An isoleucine in one of the target's loops sits against a phenylalanine and an arginine of the binder, in a site framed by helices and strands. The target is 4-diphosphocytidyl-2C-methyl-D-erythritol synthase from Cyanophyceae, and the binder is a 120-residue nanobody. However plausible they look, the structures and binding effects here are computed, not measured.

Target sequence: MKDIGLIILAAGKASRMGKPKQLLIYQGSSLISLAVKVGLNSICESVVVVLGAYAEIIKPEINNLPIQIIENPDWETGMSSSIRAGINSINQSNLNLDAVIIALADQPLISEAVFNQLISKYQDTKNKIIASAYDDVVGVPALFDKSIFSELMDIEGDRGAKALMRKYQDEVLTIPVAEAAIDIDTQDDYQKLLNA

Starting nanobody: EVQLVESGGGLVQPGGSLTLSCAASGSTIINALMAWYRQAPGKKRELVAEITANGFTRYMDSVKGRFTISRDNAKNSVYLQMNSLRAEDTAVYYCAAKRYIRGLGRKHHWGQGTLVTVSS

Folding the sequences together gives this model.
Amino acid sequence: MKDIGLIILAAGKASRMGKPKQLLIYQGSSLISLAVKVGLNSICESVVVVLGAYAEIIKPEINNLPIQIIENPDWETGMSSSIRAGINSINQSNLNLDAVIIALADQPLISEAVFNQLISKYQDTKNKIIASAYDDVVGVPALFDKSIFSELMDIEGDRGAKALMRKYQDEVLTIPVAEAAIDIDTQDDYQKLLNA
Amino acid sequence: EVQLVESGGGLVQPGGSLTLSCAASGSTIINALMAWYRQAPGKKRELVAEITANGFTRYMDSVKGRFTISRDNAKNSVYLQMNSLRAEDTAVYYCAAKRYIRGLGRKHHWGQGTLVTVSS
């Protein structure tokens, strides 16, 4: 059986909202706390959270959970720097993981079943990348075999894991994850989440 | 700290069935990833099956369809139903609780094991 790490990216700045979206409340928990607890309920071997813009005010929400928190000072250079920080943390650990899942803190409808489905497909196939598919988009949450870690370390810019998945599109297996289409970027997004 | 005690091992003929039980004490297992491992003579300990707190299960390929892991959180217990037993299933079976440790991933808490022998 394969050992999988979870990397939750939460380093971005929510400039359109004027406050940290990671701290918005849904179902009695902040979005970041919810994302972490979902990861902890999955089959994943470890949970790593990458913080950036709002690290000092987000950290207290999750500091009591059995996770690793990585602060990325280079978060302004784009999502690729946060992915590198997460992978580097995994490479420095003694966990010897077979793969990682990259997920976002701003997708509040993602359940642990999504992570477990990605892992099941990874175990049942030879594919090195298992990704979420929604609205004609292939994206995160997505699982990457350890043979892909050096390429995850080499990507640049804001598109992060999506750019790599397009590069290797013939090697990517997808699972349908309609709930991955819901991400919180504006106050209107948040209001729609609360009214759903 | 959690304490795990396995029971239900024994001698069984090929094609037979056994139910292994793992009783936990000292801590609740309600939030734990629980697992069964086995170790045959001269072989490394291997993961047989695991079950999450929410009931998601995984199995090694050679036992899939024959073995069923389950949990009863009210009894603080985990079970392994073993059907269609084969000689290669002969091993000491260990219950494990896998708990997150900050910065270290999941650490195993082991039971003492129960012997299963499949022989004609």

That isoleucine is target I43. Numbering runs sequentially along each chain, without an antibody scheme. Each mutant is made from, and compared with, the best design so far, called the parent.

## I101V, G103N and L104Q

In CDR3, I101 has no lasting partner, G103 grazes target Q68, and L104 grazes target L95. Can you tell me whether I101V, G103N and L104Q make a weaker binder? Not weaker; it is predicted to be stronger, in fact, and becomes the parent.

The new residues still make little contact. Nearby, binder Y100 trades target E45 for V47, while binder R102 and R106 give up hydrogen bonds to target I67 and E45, respectively. These shifts do not clearly explain the gain.

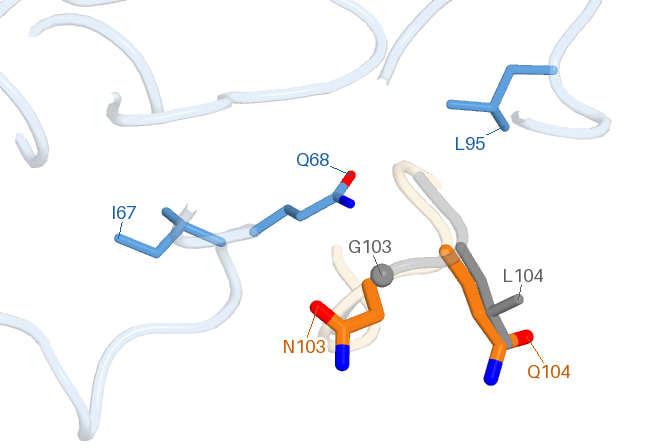
G103N and L104Q beside target I67, Q68 and L95, with old side chains gray, new ones orange and target residues blue. The close-ups each come from a single predicted structure, whose polar contacts are dashed; only those that persist from model to model count as bonds in the text.

## Q104D

Binder Q104 only brushes target L95, so would Q104D hurt how the nanobody sticks? Yes, it is predicted to hurt badly, and Q104 stays.

Aspartate brushes the same leucine, so the contacts offer no explanation. Its charge may be unwelcome near an acidic part of the target.

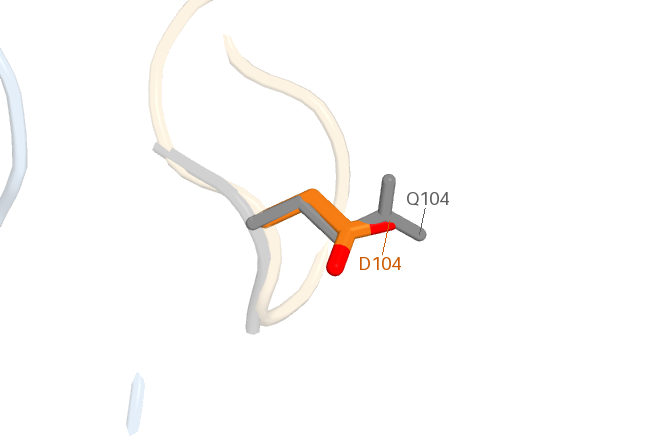
Q104D, with no target residue near enough to draw.

## Y59F, G105E and R106F

The backbone of binder Y59 hydrogen-bonds to target Q123, and binder G105 skims target E45, S46 and L95. Binder R106 bonds to the backbone of target S42 and C44, and lies against E45, backbone bonded to backbone. Do Y59F, G105E and R106F reduce affinity? Yes, computed affinity falls sharply, and the parent stands.

No reliable bound arrangement emerges. Phenylalanine cannot replace arginine's side-chain hydrogen bonds, and glutamate may repel target E45, but the effects cannot be separated here.

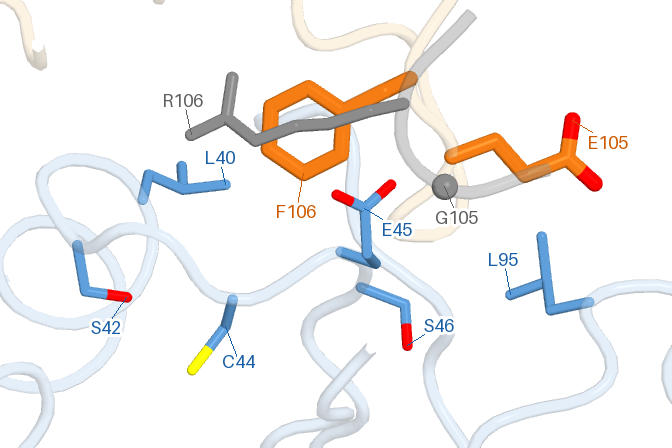
R106F and G105E laid onto the parent's pose, by target S42, C44, E45 and S46.

## K98R, Q104V and G105S

Binder K98 forms a salt bridge with target E45, while binder Q104 and G105 both skim target L95. Might K98R, Q104V and G105S give a weaker binder? Yes, a far weaker one by prediction, so they are dropped.

This mutant cannot be placed with confidence either. Perhaps the loop needs glycine's flexibility, though any of the changes could be responsible.

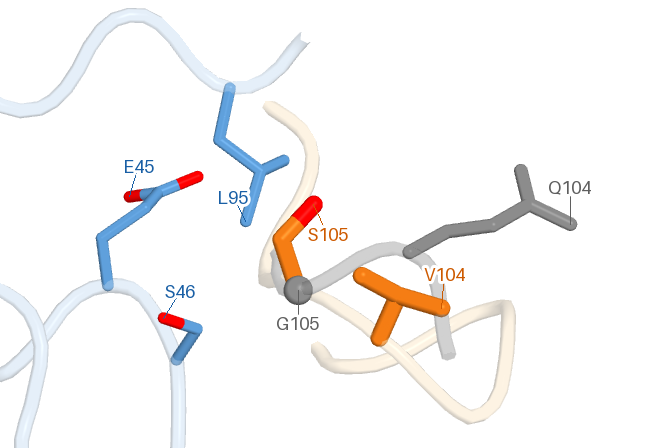
Q104V and G105S near target E45, S46 and L95.

## R106G

Recall that binder R106 holds the backbone of target S42, C44 and E45. Would R106G alone hurt? Yes, it is expected to hurt greatly, and arginine is kept.

The complex has no dependable pose. Glycine could still make a backbone bond, so the arginine side chain probably anchors this loop, and glycine may also loosen CDR3.

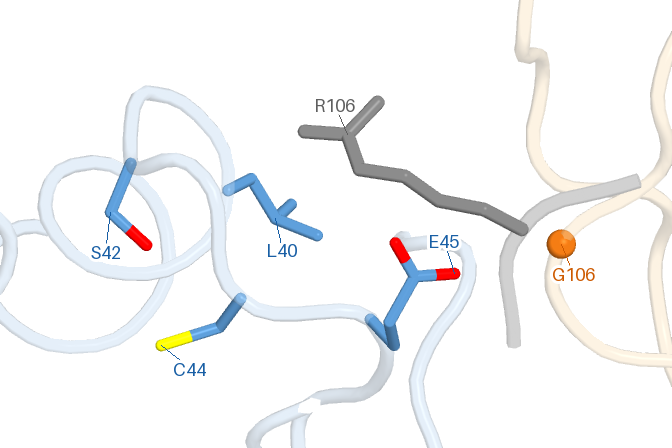
R106G laid onto the parent's pose, facing target L40, S42, C44 and E45.

## E50M

In CDR2, E50 makes only glancing contact with target I43. Does the more hydrophobic E50M reduce affinity? Yes, modelled affinity drops steeply, and the parent is retained.

No convincing binding mode remains, which so light a contact hardly explains. Glutamate may support the nanobody's own binding surface.

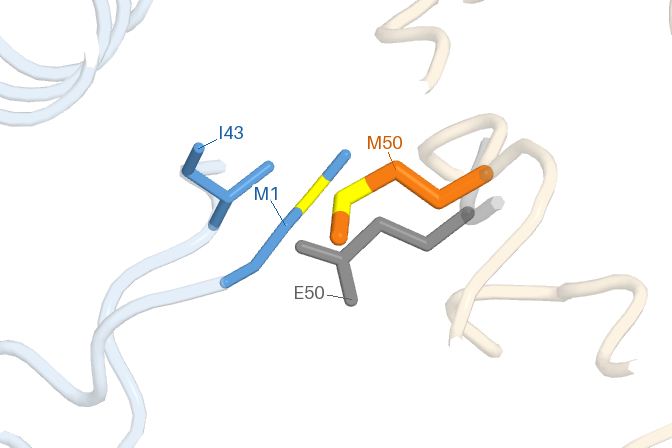
E50M beside target M1 and I43.

## T52V

Binder T52 rests against target I43. Do you suppose T52V, which swaps a hydroxyl for a methyl, makes a weaker binder? Yes, it is predicted to be weaker, so threonine stays.

Valine still meets target I43, and binder L33 joins it there. With the packing preserved, the loss may reflect a role for the hydroxyl in shaping CDR2.

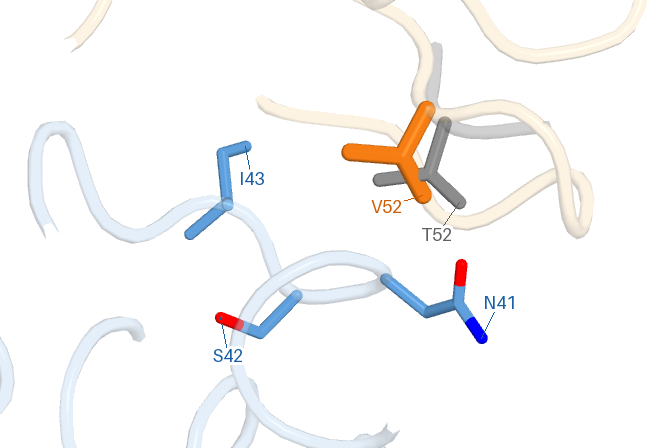
T52V next to target N41, S42 and I43.

## H108R

In CDR3, H108 has no steady hold on the target. Would H108R hurt binding? No, it is predicted to help a great deal, actually, and this mutant becomes the parent.

R108 forms a salt bridge with target E45. Binder L33 also settles against target I43, and binder N103 pairs backbones with target I67. Arginine's longer reach and dependable positive charge likely suit the glutamate better than histidine does.

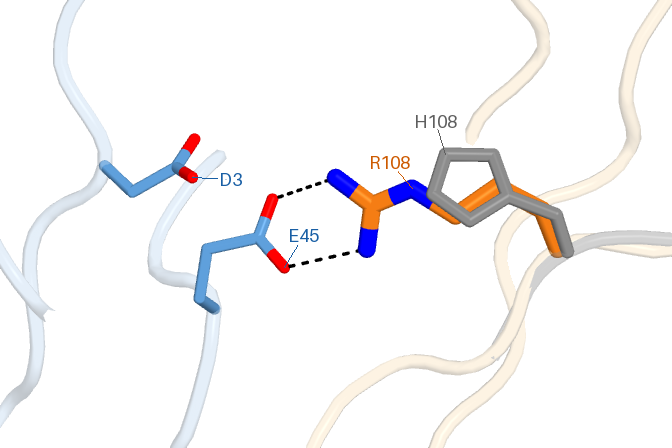
H108R with target D3 and E45.

## L33I

In CDR1, L33 now leans on target I43. Does L33I, a mere change of isomer, reduce affinity? Yes, predicted affinity decreases greatly, and leucine remains.

Isoleucine still touches target I43, and binder Y100 gains contact with target E45, but binder N103 loses its bond to target I67. Branching nearer the backbone may shift how the loops sit.

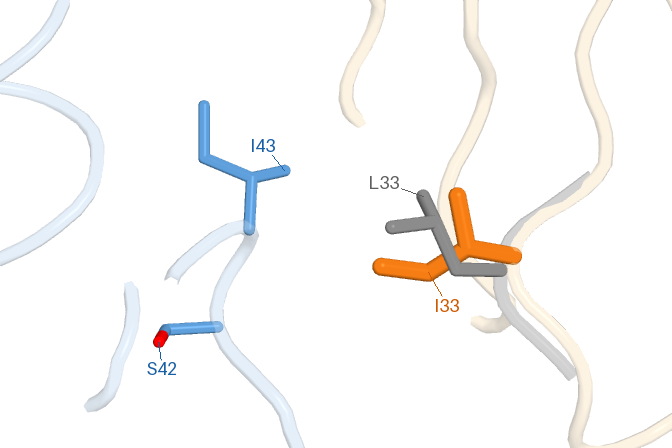
L33I against target S42 and I43.

## E50F

Return to binder E50, at the fringe of target I43. Might E50F make a weaker binder? Yes, much weaker in the prediction, and it is set aside.

As with methionine, no trustworthy pose is found. Both flexible and aromatic hydrophobes fare poorly, suggesting that glutamate's charge or polarity matters.

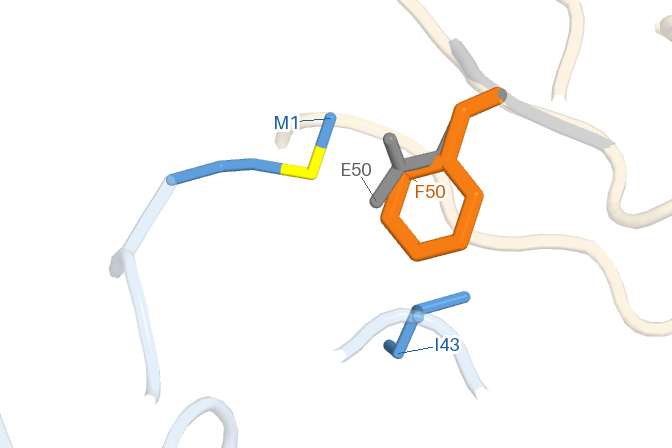
E50F laid onto the parent's pose, near target M1 and I43.

## R58M, Y100L and N103S

Binder R58 lies against target M1, I43 and Q123, and hydrogen-bonds to Q123 and the K2 backbone. Binder Y100 nestles among target L40, S46, V47 and P66 and bonds to the C44 backbone, while binder N103 pairs with target I67. Would R58M, Y100L and N103S hurt? Yes, they are predicted to hurt severely, and none is kept.

The pose shifts. M58 retains only target M1 and I43, L100 scarcely reaches target P66, and S103 has no steady partner. New packing appears at binder N31 and T52, but links to target Q123 and D124 disappear. Lost hydrogen bonds and the missing ring plausibly share the blame.

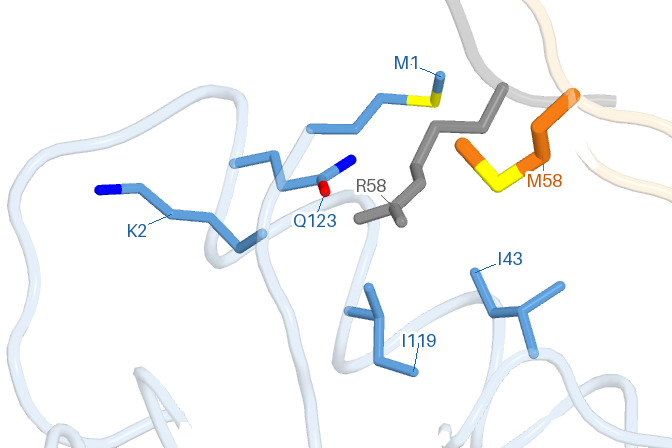
R58M among target M1, K2, I43, I119 and Q123.

## N54R

Binder N54 hydrogen-bonds to target E112. Does N54R reduce affinity? No, computed affinity seems about steady, and the parent keeps its place.

Arginine lies along target E112 and forms a salt bridge with it. The cost of desolvating and ordering a long side chain may cancel that attraction.

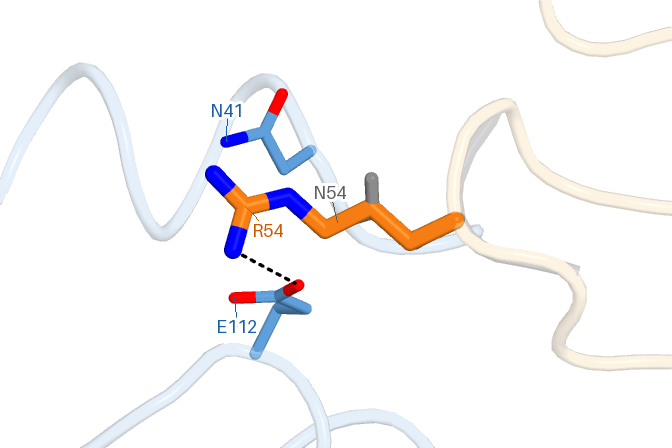
N54R with target N41 and E112.

## R58Y, Y59R and Y100T

Binder R58 and Y59 both bond to target Q123, and binder Y100 covers the patch around target V47 and P66. Would you expect a weaker binder from R58Y, Y59R and Y100T? Yes, the prediction is far weaker, so the parent holds.

The mutant finds no well-defined seat. Disturbing well-connected residues in both CDR2 and CDR3 is a likely cause.

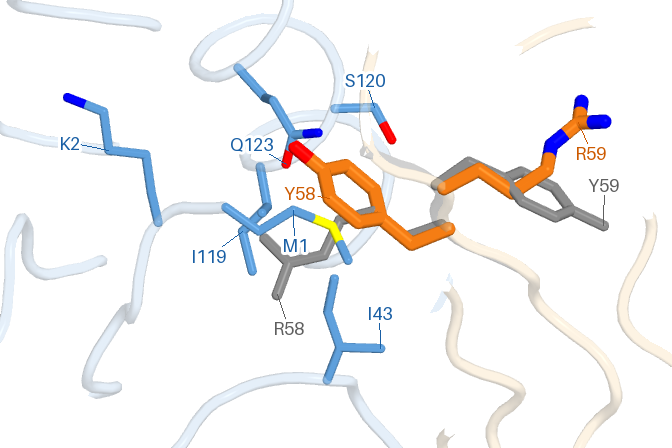
R58Y and Y59R laid onto the parent's pose, by target M1, K2, I43 and Q123.

## N54Y, Y59L and R108Y

Binder N54 and Y59 hydrogen-bond to target E112 and Q123, respectively, and binder R108 pairs its charge with target E45. Would N54Y, Y59L and R108Y loosen the grip? Yes, modelled binding suffers heavily, and the changes are discarded.

Y54 lies on target N41, L59 only grazes target M1 and Q123, and Y108 offers target E45 a neutral hydrogen bond. Binder R102 gains a bond to target N64 as binder N103 releases target I67. Losing the salt bridge probably contributes.

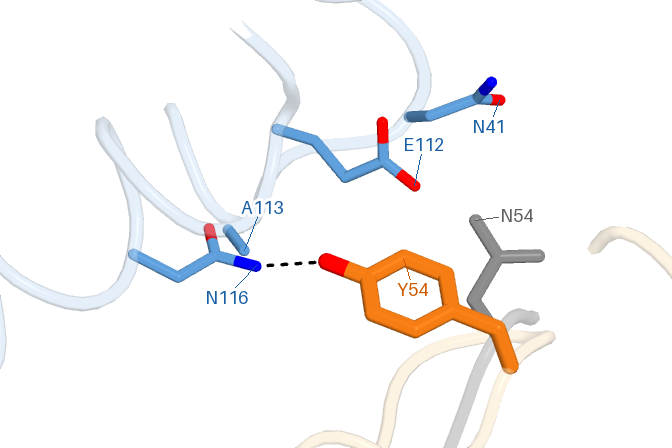
N54Y near target N41, E112, A113 and N116.

## E50I, F56S and Q104I

Binder F56 presses on target I43 and N116, while binder E50 and Q104 lightly touch target I43 and L95, respectively. Do E50I, F56S and Q104I reduce affinity? Yes, predicted affinity plunges, and the parent is unchanged.

No credible complex is obtained. Serine would leave target I43 less covered, though another hydrophobe at binder position 50 could be enough by itself.

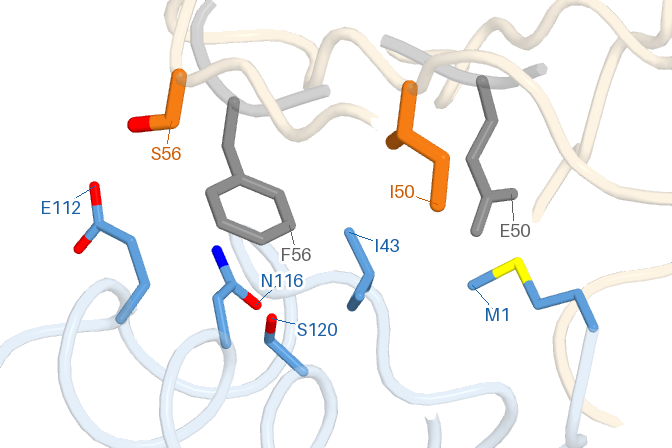
F56S and E50I with target M1, I43 and N116.

## A32I, T57K and Y100F

Binder A32 and T57 have no lasting target contacts. Binder Y100 sits among target L40, S46, V47 and P66 and bonds to the C44 backbone. Can you say whether A32I, T57K and Y100F make a weaker binder? Not weaker; stronger by prediction, and all are carried forward.

F100 loses the hydrogen bond but keeps the packing and adds target E45. Binder E50 now rests on target I43, close to the like charge of target E45. The hydroxyl appears dispensable, although I32 and K57, still without steady contacts, may contribute indirectly.

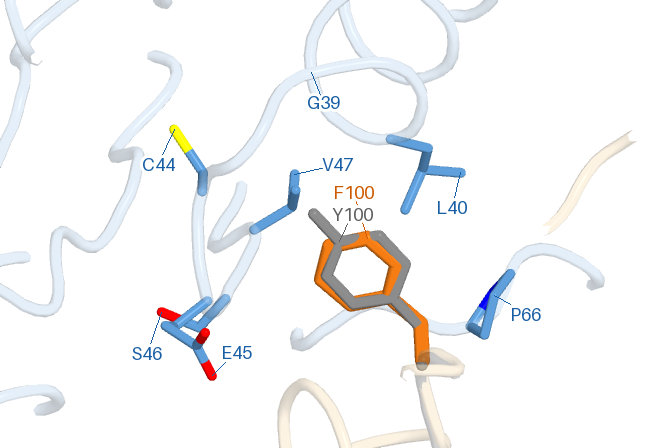
Y100F among target L40, C44, E45, S46, V47 and P66.

## What does this target want?

The best design carries A32I, T57K, Y100F, I101V, G103N, L104Q and H108R. It is predicted to bind far better than the start, with a confidently modelled interface.

Final nanobody: EVQLVESGGGLVQPGGSLTLSCAASGSTIINILMAWYRQAPGKKRELVAEITANGFKRYMDSVKGRFTISRDNAKNSVYLQMNSLRAEDTAVYYCAAKRFVRNQGRKRHWGQGTLVTVSS

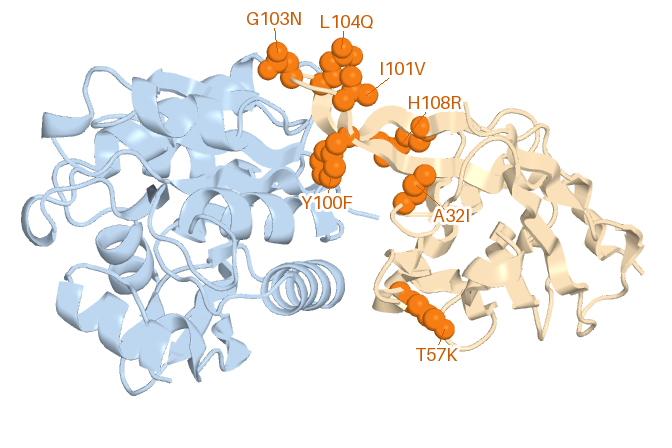
The final complex, with the target pale blue, the binder pale orange and side chains that differ from the start as orange spheres.

The predictions favor a binder that surrounds the target loop from S42 to E45. Target E45 takes positive partners at binder K98 and R108, and the adjoining backbone takes hydrogen bonds from binder R106. Single changes support both arginines. Target I43 is covered by binder L33, F56 and R58, with leucine preferred to isoleucine at 33.

Around this core, the predictions favor an aromatic ring at binder position 100, an arginine at 58 reaching target K2 and Q123, and bonds from binder R102 and N103 to the target backbone between N63 and I67. These preferences rest on contacts and combined changes, so they are less certain. Facing target E112, asparagine and arginine serve about equally.

The predictions disfavor hydrophobic replacements for binder E50, valine at 52, aspartate at 104 and removal of the R106 side chain. Even a residue that hardly meets the target can be costly to change.